# A nanobody against a plant ferroxidase

The binder covers a largely hydrophobic surface of the target, a flowering-plant ferroxidase (possibly a single domain of it), where strands meet a helix and the loops at both ends of the chain.

Target sequence: MFPTFPLTLQNQVLTLRLGELGTYVVNKQAPNRQIWLSSPVSGPSRFDWDAPTNCWIYRRTGANLVELLEKEIGELCGTPVELS

Starting nanobody: QVQLVESGGGSVQAGGSLRLSCAASGSTSSVFSYGWFRQAPGKEREGVAALLPFFGSTYYANSVKGRFTVSLDNAKNTVYLQMNSLKPEDTALYYCAAVLKFPLHPLVKEQYQYWGQGTQVTVSA

The two are predicted to dock like this:
């Protein structure tokens, strides 16, 4: 069964509500070219745009934001992680 | 409600290029992912490329990586698929798709809610 969760995408803010599992808030900070993540799993973090790879990168580890979300949401929902 | 209209299809010789356009209208600010799909005669519709506007991230099927580029013009609400180094096996009806939910699998057709009518691309040897 593929879970369905409320998604709000408005004014550069993505909110994904997973019920009792927690809430992701992803805030796009266009002036700084950053995305600020509030994760119920990993807590707050900031990602920078990496032009060579066209993705959002956590500078300390090189982690890709979308891959991180796929991994964490997959673990919270008990669904295997699929790489993009 | 999102409406999608593809254009830019046509006939081209192998090695040539085409750019497909997908004009989106309606609730476009709520679109979380745009996808390009294709269907050759006798085959299932397959994912080709996808773009997530919020993240700016793109995804490509292995068969088109390095040759195709998906992009979005937010001002025009138009998604493009630039197709270079075309091969006869790229011949197909190309569809634009959109979804208002987070697609864990951006190249999977079942993830998408809205579809265009398609535009034909024919690549001759």
């Amino acid at each position: 069964m593929f879970p369905t969760f409320p998604l709000t995408l408005q004014n550069q803010v993505l909110t994904l509500r997973l019920g009792e599992l927690g809430t992701y808030v992803v805030n796009k900070q266009a002036p700084n070219r950053q995305i600020w993540l509030s994760s119920p799993v990993s807590g707050p973090s900031r990602f920078d745009w990496d032009a060579p790879t066209n993705c959002w990168i956590y500078r300390r580890t090189g982690a890709n934001l979308v891959e991180l979300l796929e991994k964490e949401i997959g673990e919270l929902c008990g669904t295997p992680v699929e790489l993009s | 409600q999102v409406q999608l209209v593809e254009s830019g299809g046509g006939s081209v010789q192998a090695g040539g290029s085409l750019r497909l356009s997908c004009a989106a209208s309606g609730s476009t600010s709520s679109v979380f992912s745009y996808g390009w799909f294709r269907q050759a005669p006798g085959k299932e519709r397959e994912g080709v490329a996808a773009l997530l506007p919020f993240f700016g991230s793109t995804y490509y099927a292995n068969s088109v990586k390095g040759r195709f580029t998906v992009s979005l013009d937010n001002a025009k609400n138009t998604v493009y698929l630039q197709m270079n180094s075309l091969k006869p096996e790229d011949t197909a009806l190309y569809y634009c798709a959109a979804v208002l939910k987070f697609p864990l699998h951006p190249l999977v057709k079942e993830q998408y809610q809205y579809w265009g009518q398609g535009t034909q691309v024919t690549v001759s040897a």

Every structure and binding outcome here is a model's presumably reasonable guess, not a measurement. Numbering runs sequentially along each chain, without an antibody scheme. Each mutant edits the binder and is compared with the parent sequence, the best design so far.

## CDR1 and CDR2

Could S57→G strengthen binding?

Prediction: No, it likely reduces binding. S57 in CDR2 only grazes the target's V66, yet the mutant cannot be placed reliably. Glycine may loosen the loop, since so faint a contact explains little.

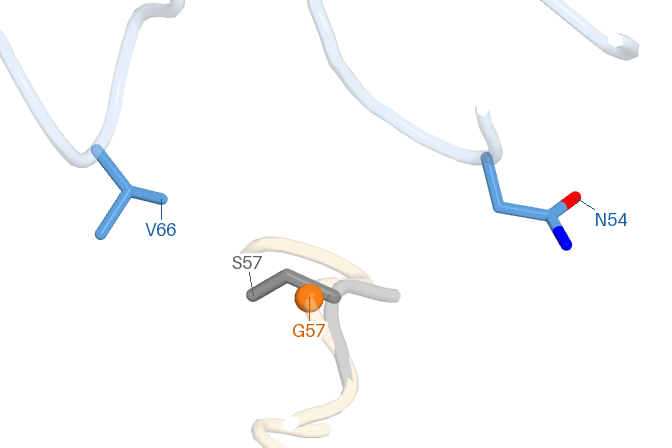
S57→G overlaid on the parent's pose near target N54 and V66, with the old side chain gray, the new orange and target residues blue. Here and below, any dashes link polar atoms that lie close in one sampled model; only those that persist from model to model count as bonds in the text.

How does S29→D/F54→T/L104→N change binding?

Prediction: It erodes binding, leaving no dependable pose. In the parent, F54 in CDR2 lies against the target's L9, Q12, L14, V26 and K28, while S29 brushes target L9 and L104 has no stable partner. Losing the ring is a plausible cause, but the edits are not separated here.

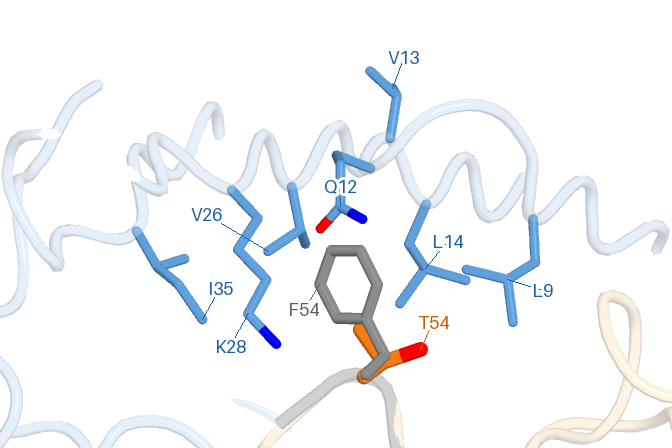
F54→T overlaid on the parent's pose, with target L9, Q12, L14, V26 and K28.

What is the binding outcome of S30→R?

Prediction: Impaired binding. S30 in CDR1 just reaches the target's L9, and with arginine the complex becomes uncertain. A long, charged side chain may suit this greasy edge poorly.

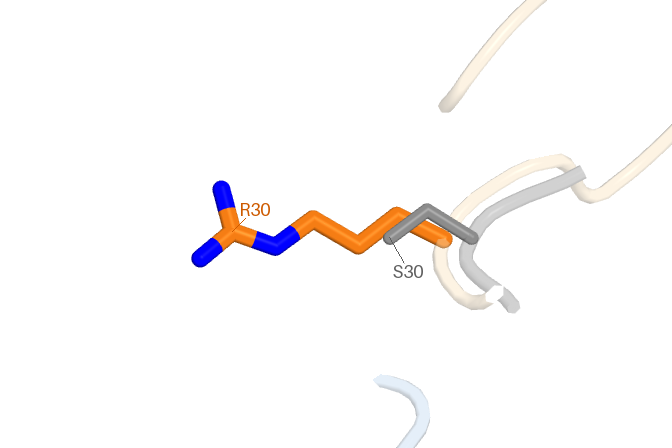
S30→R, with no target residue close enough to draw.

## CDR3 and the neighboring loops

Does the L100→F mutant outperform the parent sequence?

Prediction: No, performance is on par. Either side chain at this CDR3 position only skims the target's L7. Contacts appear elsewhere, from binder F55, L104 and Q111 to target V26, I73 and F2 respectively, without evident benefit.

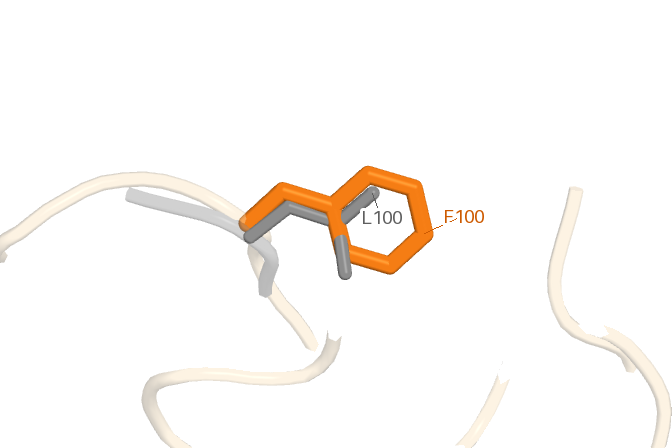
L100→F, with no target residue in drawing range.

Is the F54→T version a better binder than the parent sequence?

Prediction: No, it is poorer, with no trustworthy pose. F54 spreads across the target's L9, L14 and V26 and makes a backbone hydrogen bond to target K28. Small, polar threonine presumably cannot cover that patch, and this edit alone is enough to do harm.

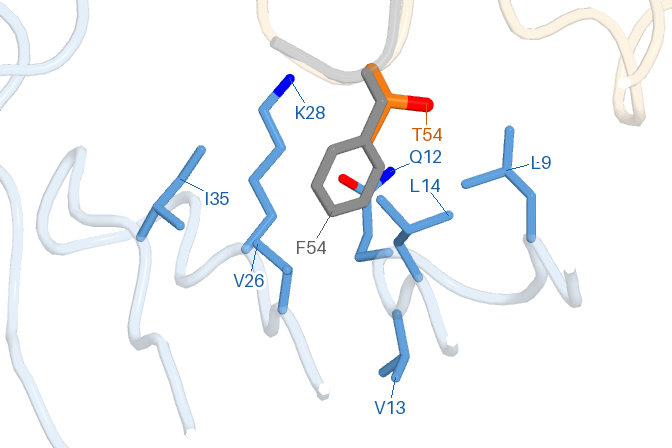
F54→T alone, overlaid on the parent's pose beside target L9, L14, V26 and K28.

Could F32→N/P103→A/Q111→E boost binding?

Prediction: No, binding likely falls, and no clear pose emerges. F32 in CDR1 rests on the target's L7 and L14, whereas P103 has no steady partner and Q111 grazes target F2. Asparagine would be a poor match for those leucines, though any of the edits could contribute.

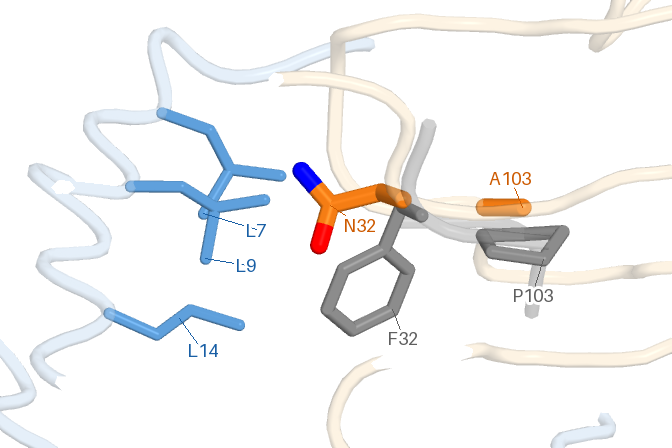
F32→N and P103→A, with target L7, L9 and L14.

What does P103→A alone do to binding?

Prediction: It boosts binding, and this mutant becomes the parent sequence. Unlike proline, alanine lightly touches the target's T4, while binder Y59 loses target S84. These contacts hardly explain the gain; removing proline may let CDR3 settle more comfortably.

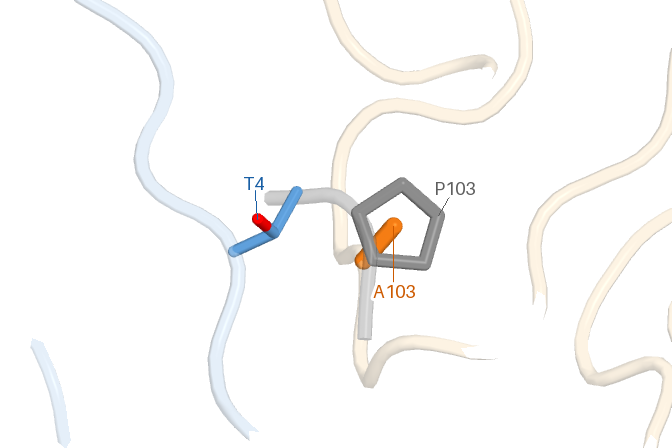
P103→A beside target T4.

How would you characterize binding with V31→A/S57→A/F102→S?

Prediction: Severely impaired, with no reliable pose. In the parent, F102 in CDR3 nestles among the target's F5, L7, L14, L16 and I73 and forms a backbone hydrogen bond with F5. V31 and S57 only brush target L9 and N54, so putting serine into that hydrophobic hollow is the likeliest cause, though not an isolated one.

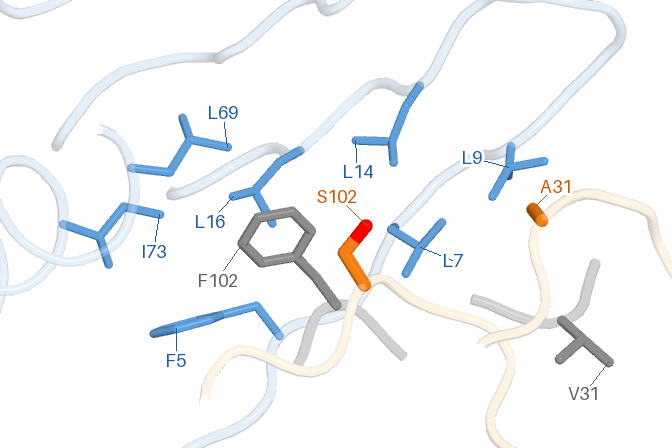
F102→S and V31→A overlaid on the parent's pose, with target F5, L7, L9, L14, L16 and I73.

Is it fair to say that F102→M/H105→V/Q111→L outperforms the parent sequence?

Prediction: No, it underperforms. M102 keeps the backbone bond to the target's F5, but its packing shrinks to target L16 and L69. V105 adds target V81 and E82, while L111 loses glutamine's hydrogen bonds to the backbone of target F2 and P3. The losses apparently outweigh the additions.

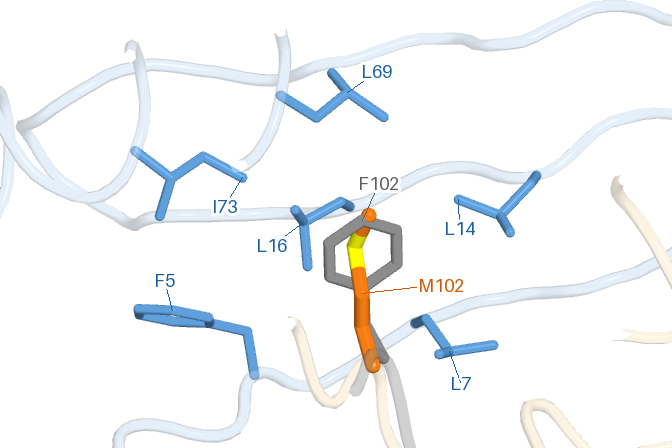
F102→M among target F5, L7, L14, L16, L69 and I73.

## Around the target's W49 and chain ends

Would G56→N make a better binder?

Prediction: No, the two are on par. Like glycine, asparagine at this CDR2 position makes only glancing contact with the target's W49.

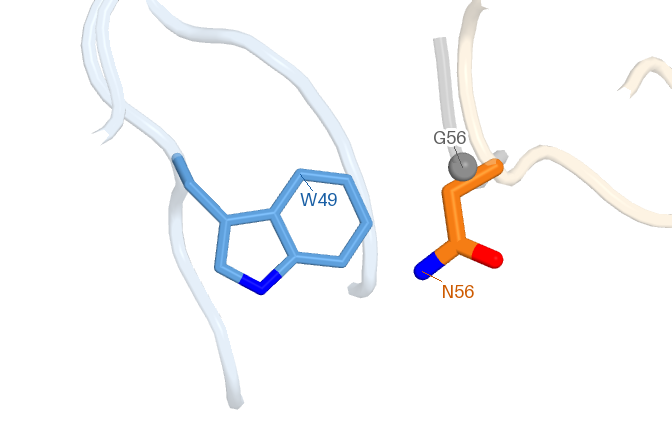
G56→N near target W49.

Could F32→Y/F102→L/H105→Y tighten binding?

Prediction: No, it likely weakens binding. Y32 still meets the target's L7 and L14, and Y105 adds target V81 and a hydrogen bond to the backbone of target P80. L102 keeps target F5 and L16 but loses L7, L14 and I73. Leucine may underfill the hollow, although the tyrosines could also carry a cost.

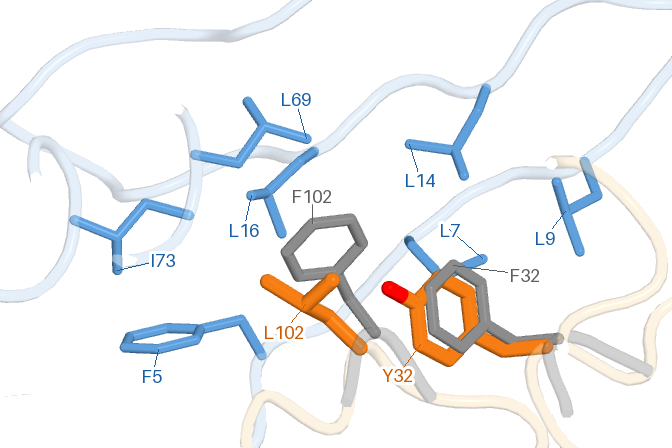
F102→L and F32→Y, with target F5, L7, L14, L16 and I73.

In brief, how does V31→I/G56→E/P106→V affect binding?

Prediction: It boosts binding, and all three edits carry forward. E56 lies against the target's K28 and W49 and forms salt bridges with target K28 and R33. I31 still just grazes target L9, and position 106 still lacks a steady partner. Charge pairing, which neutral asparagine cannot offer, is the most plausible explanation, though E56 is not tested alone.

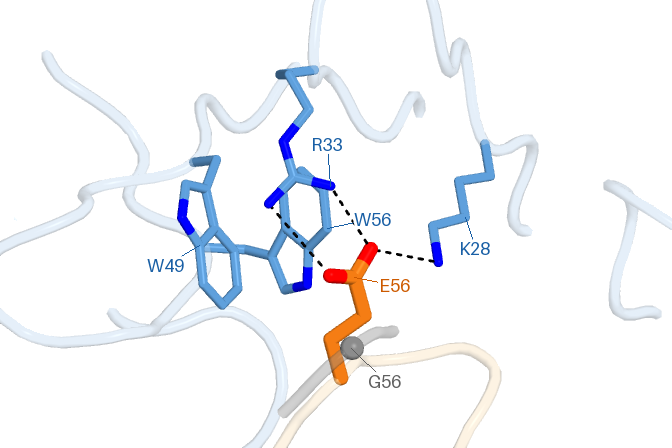
G56→E with target K28, R33, W49 and W56.

What binding outcome follows from L104→F?

Prediction: Greatly improved binding, making this the parent sequence. L104 in CDR3 leans on the target's E70 and I73. Phenylalanine instead sits among target F2, P3, F5, C77, T79 and V81 and makes a backbone hydrogen bond with target E82. The ring seems to fill a hydrophobic pocket between the chain ends.

Binder F32 and L52 also gain target L83, and binder Y59 hydrogen bonds to target E82. This evidently outweighs binder F102 losing target F5 and binder H105 losing target F2.

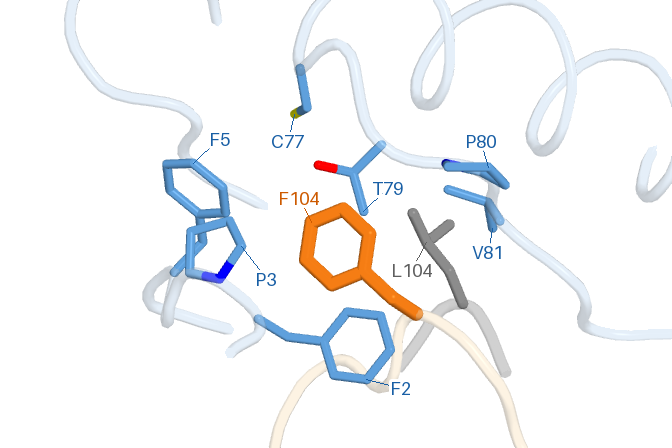
L104→F among target F2, P3, F5, C77, T79, P80 and V81.

## The target's strands and L83

Does F32→Y/F54→L/F102→L outperform the parent sequence?

Prediction: No, it falls far short and has no convincing pose. In the parent, F32 covers the target's L7, L14 and L83, F54 its patch around L9 and V26, and F102 its L7, L16, I73 and V81. The replacements remain largely nonpolar, suggesting that shape matters too, but their effects are entangled.

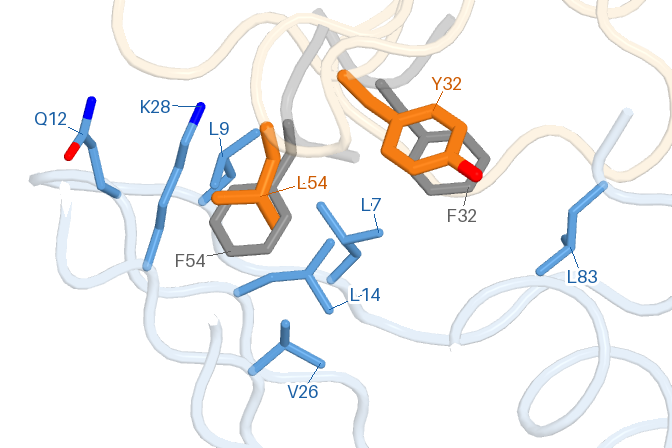
F54→L and F32→Y, with target L7, L9, L14, V26, K28 and L83.

Is the mutant with only F32→Y a better binder?

Prediction: No, it is much poorer. Y32 keeps the target's L7 and L14 but loses L83, as does binder L52, and binder Y59 lets go of target E82. Binder F102 regains target F5 and binder F104 reaches target I73, without making up the loss. The added hydroxyl may keep the target's tail from closing in.

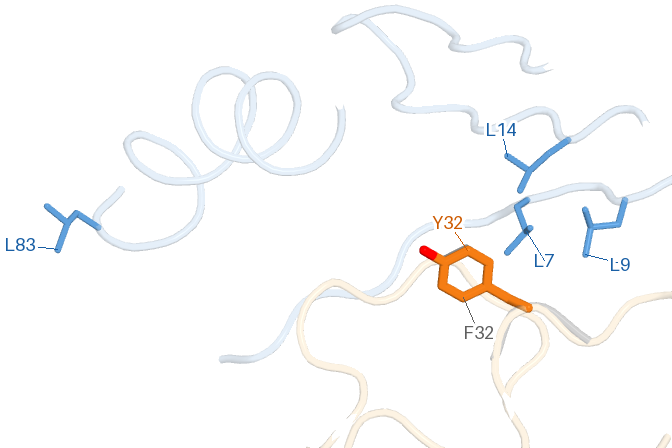
F32→Y with target L7, L9, L14 and L83.

Could F54→T boost binding in the current parent sequence?

Prediction: No, it likely reduces binding sharply, with no reliable pose. F54 covers the same target patch as before, now including V13. The added CDR3 contacts apparently cannot replace this ring.

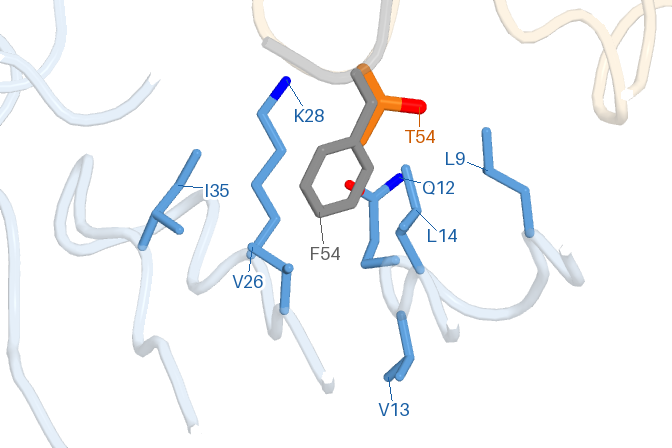
F54→T overlaid on the current parent's pose, with target L9, V13, L14, V26 and K28.

What does I31→L do to binding?

Prediction: It leaves binding about as it is. Both isomers only skim the target's L9, so their different branching probably matters little.

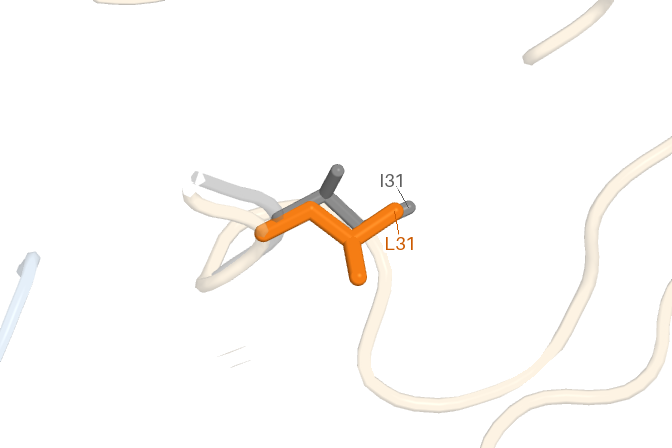
I31→L, with no target residue near enough to show.

How would you describe binding with L52→P?

Prediction: Greatly impaired. L52 in CDR2 presses against the target's L83, and with proline no dependable pose is found. Proline shortens the side chain and constrains the backbone, perhaps displacing binder F54 and F55 too.

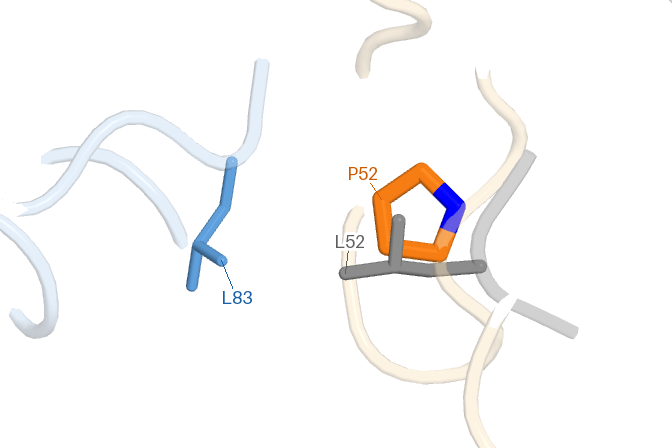
L52→P overlaid on the parent's pose beside target L83.

## The interface as a whole

The best design carries V31→I/G56→E/P103→A/L104→F/P106→V. It has a confidently modelled interface and is predicted to bind far better than the starting nanobody.

Final sequence: QVQLVESGGGSVQAGGSLRLSCAASGSTSSIFSYGWFRQAPGKEREGVAALLPFFESTYYANSVKGRFTVSLDNAKNTVYLQMNSLKPEDTALYYCAAVLKFAFHVLVKEQYQYWGQGTQVTVSA

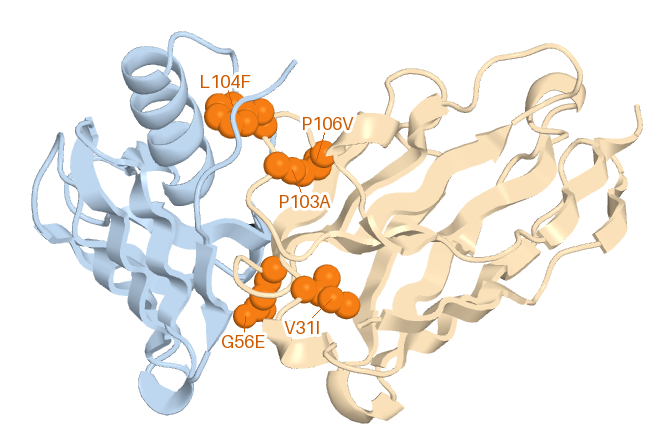
The final complex, with the target pale blue, the binder pale orange and the changed side chains as orange spheres.

The predictions favor phenylalanines across this hydrophobic face: binder F32 on target L7, L14 and L83, F54 on the patch around target L9 and V26, F102 in the hollow by target L16 and I73, and F104 between the target's chain ends. Binder F55, never edited, covers target L14, L65, V66 and L69.

Around that core, they favor alanine over proline at binder position 103 and, less certainly, glutamate at 56 facing target K28 and R33. The target's E82 and L83 are held by binder L52, Y59 and V106 together with the backbone of F104. Binder positions 31 and 100 tolerate the conservative hydrophobic swaps tried.

The predictions argue against smaller or more polar replacements for the rings, even tyrosine at binder position 32, and against proline at 52, glycine at 57 and arginine at 30.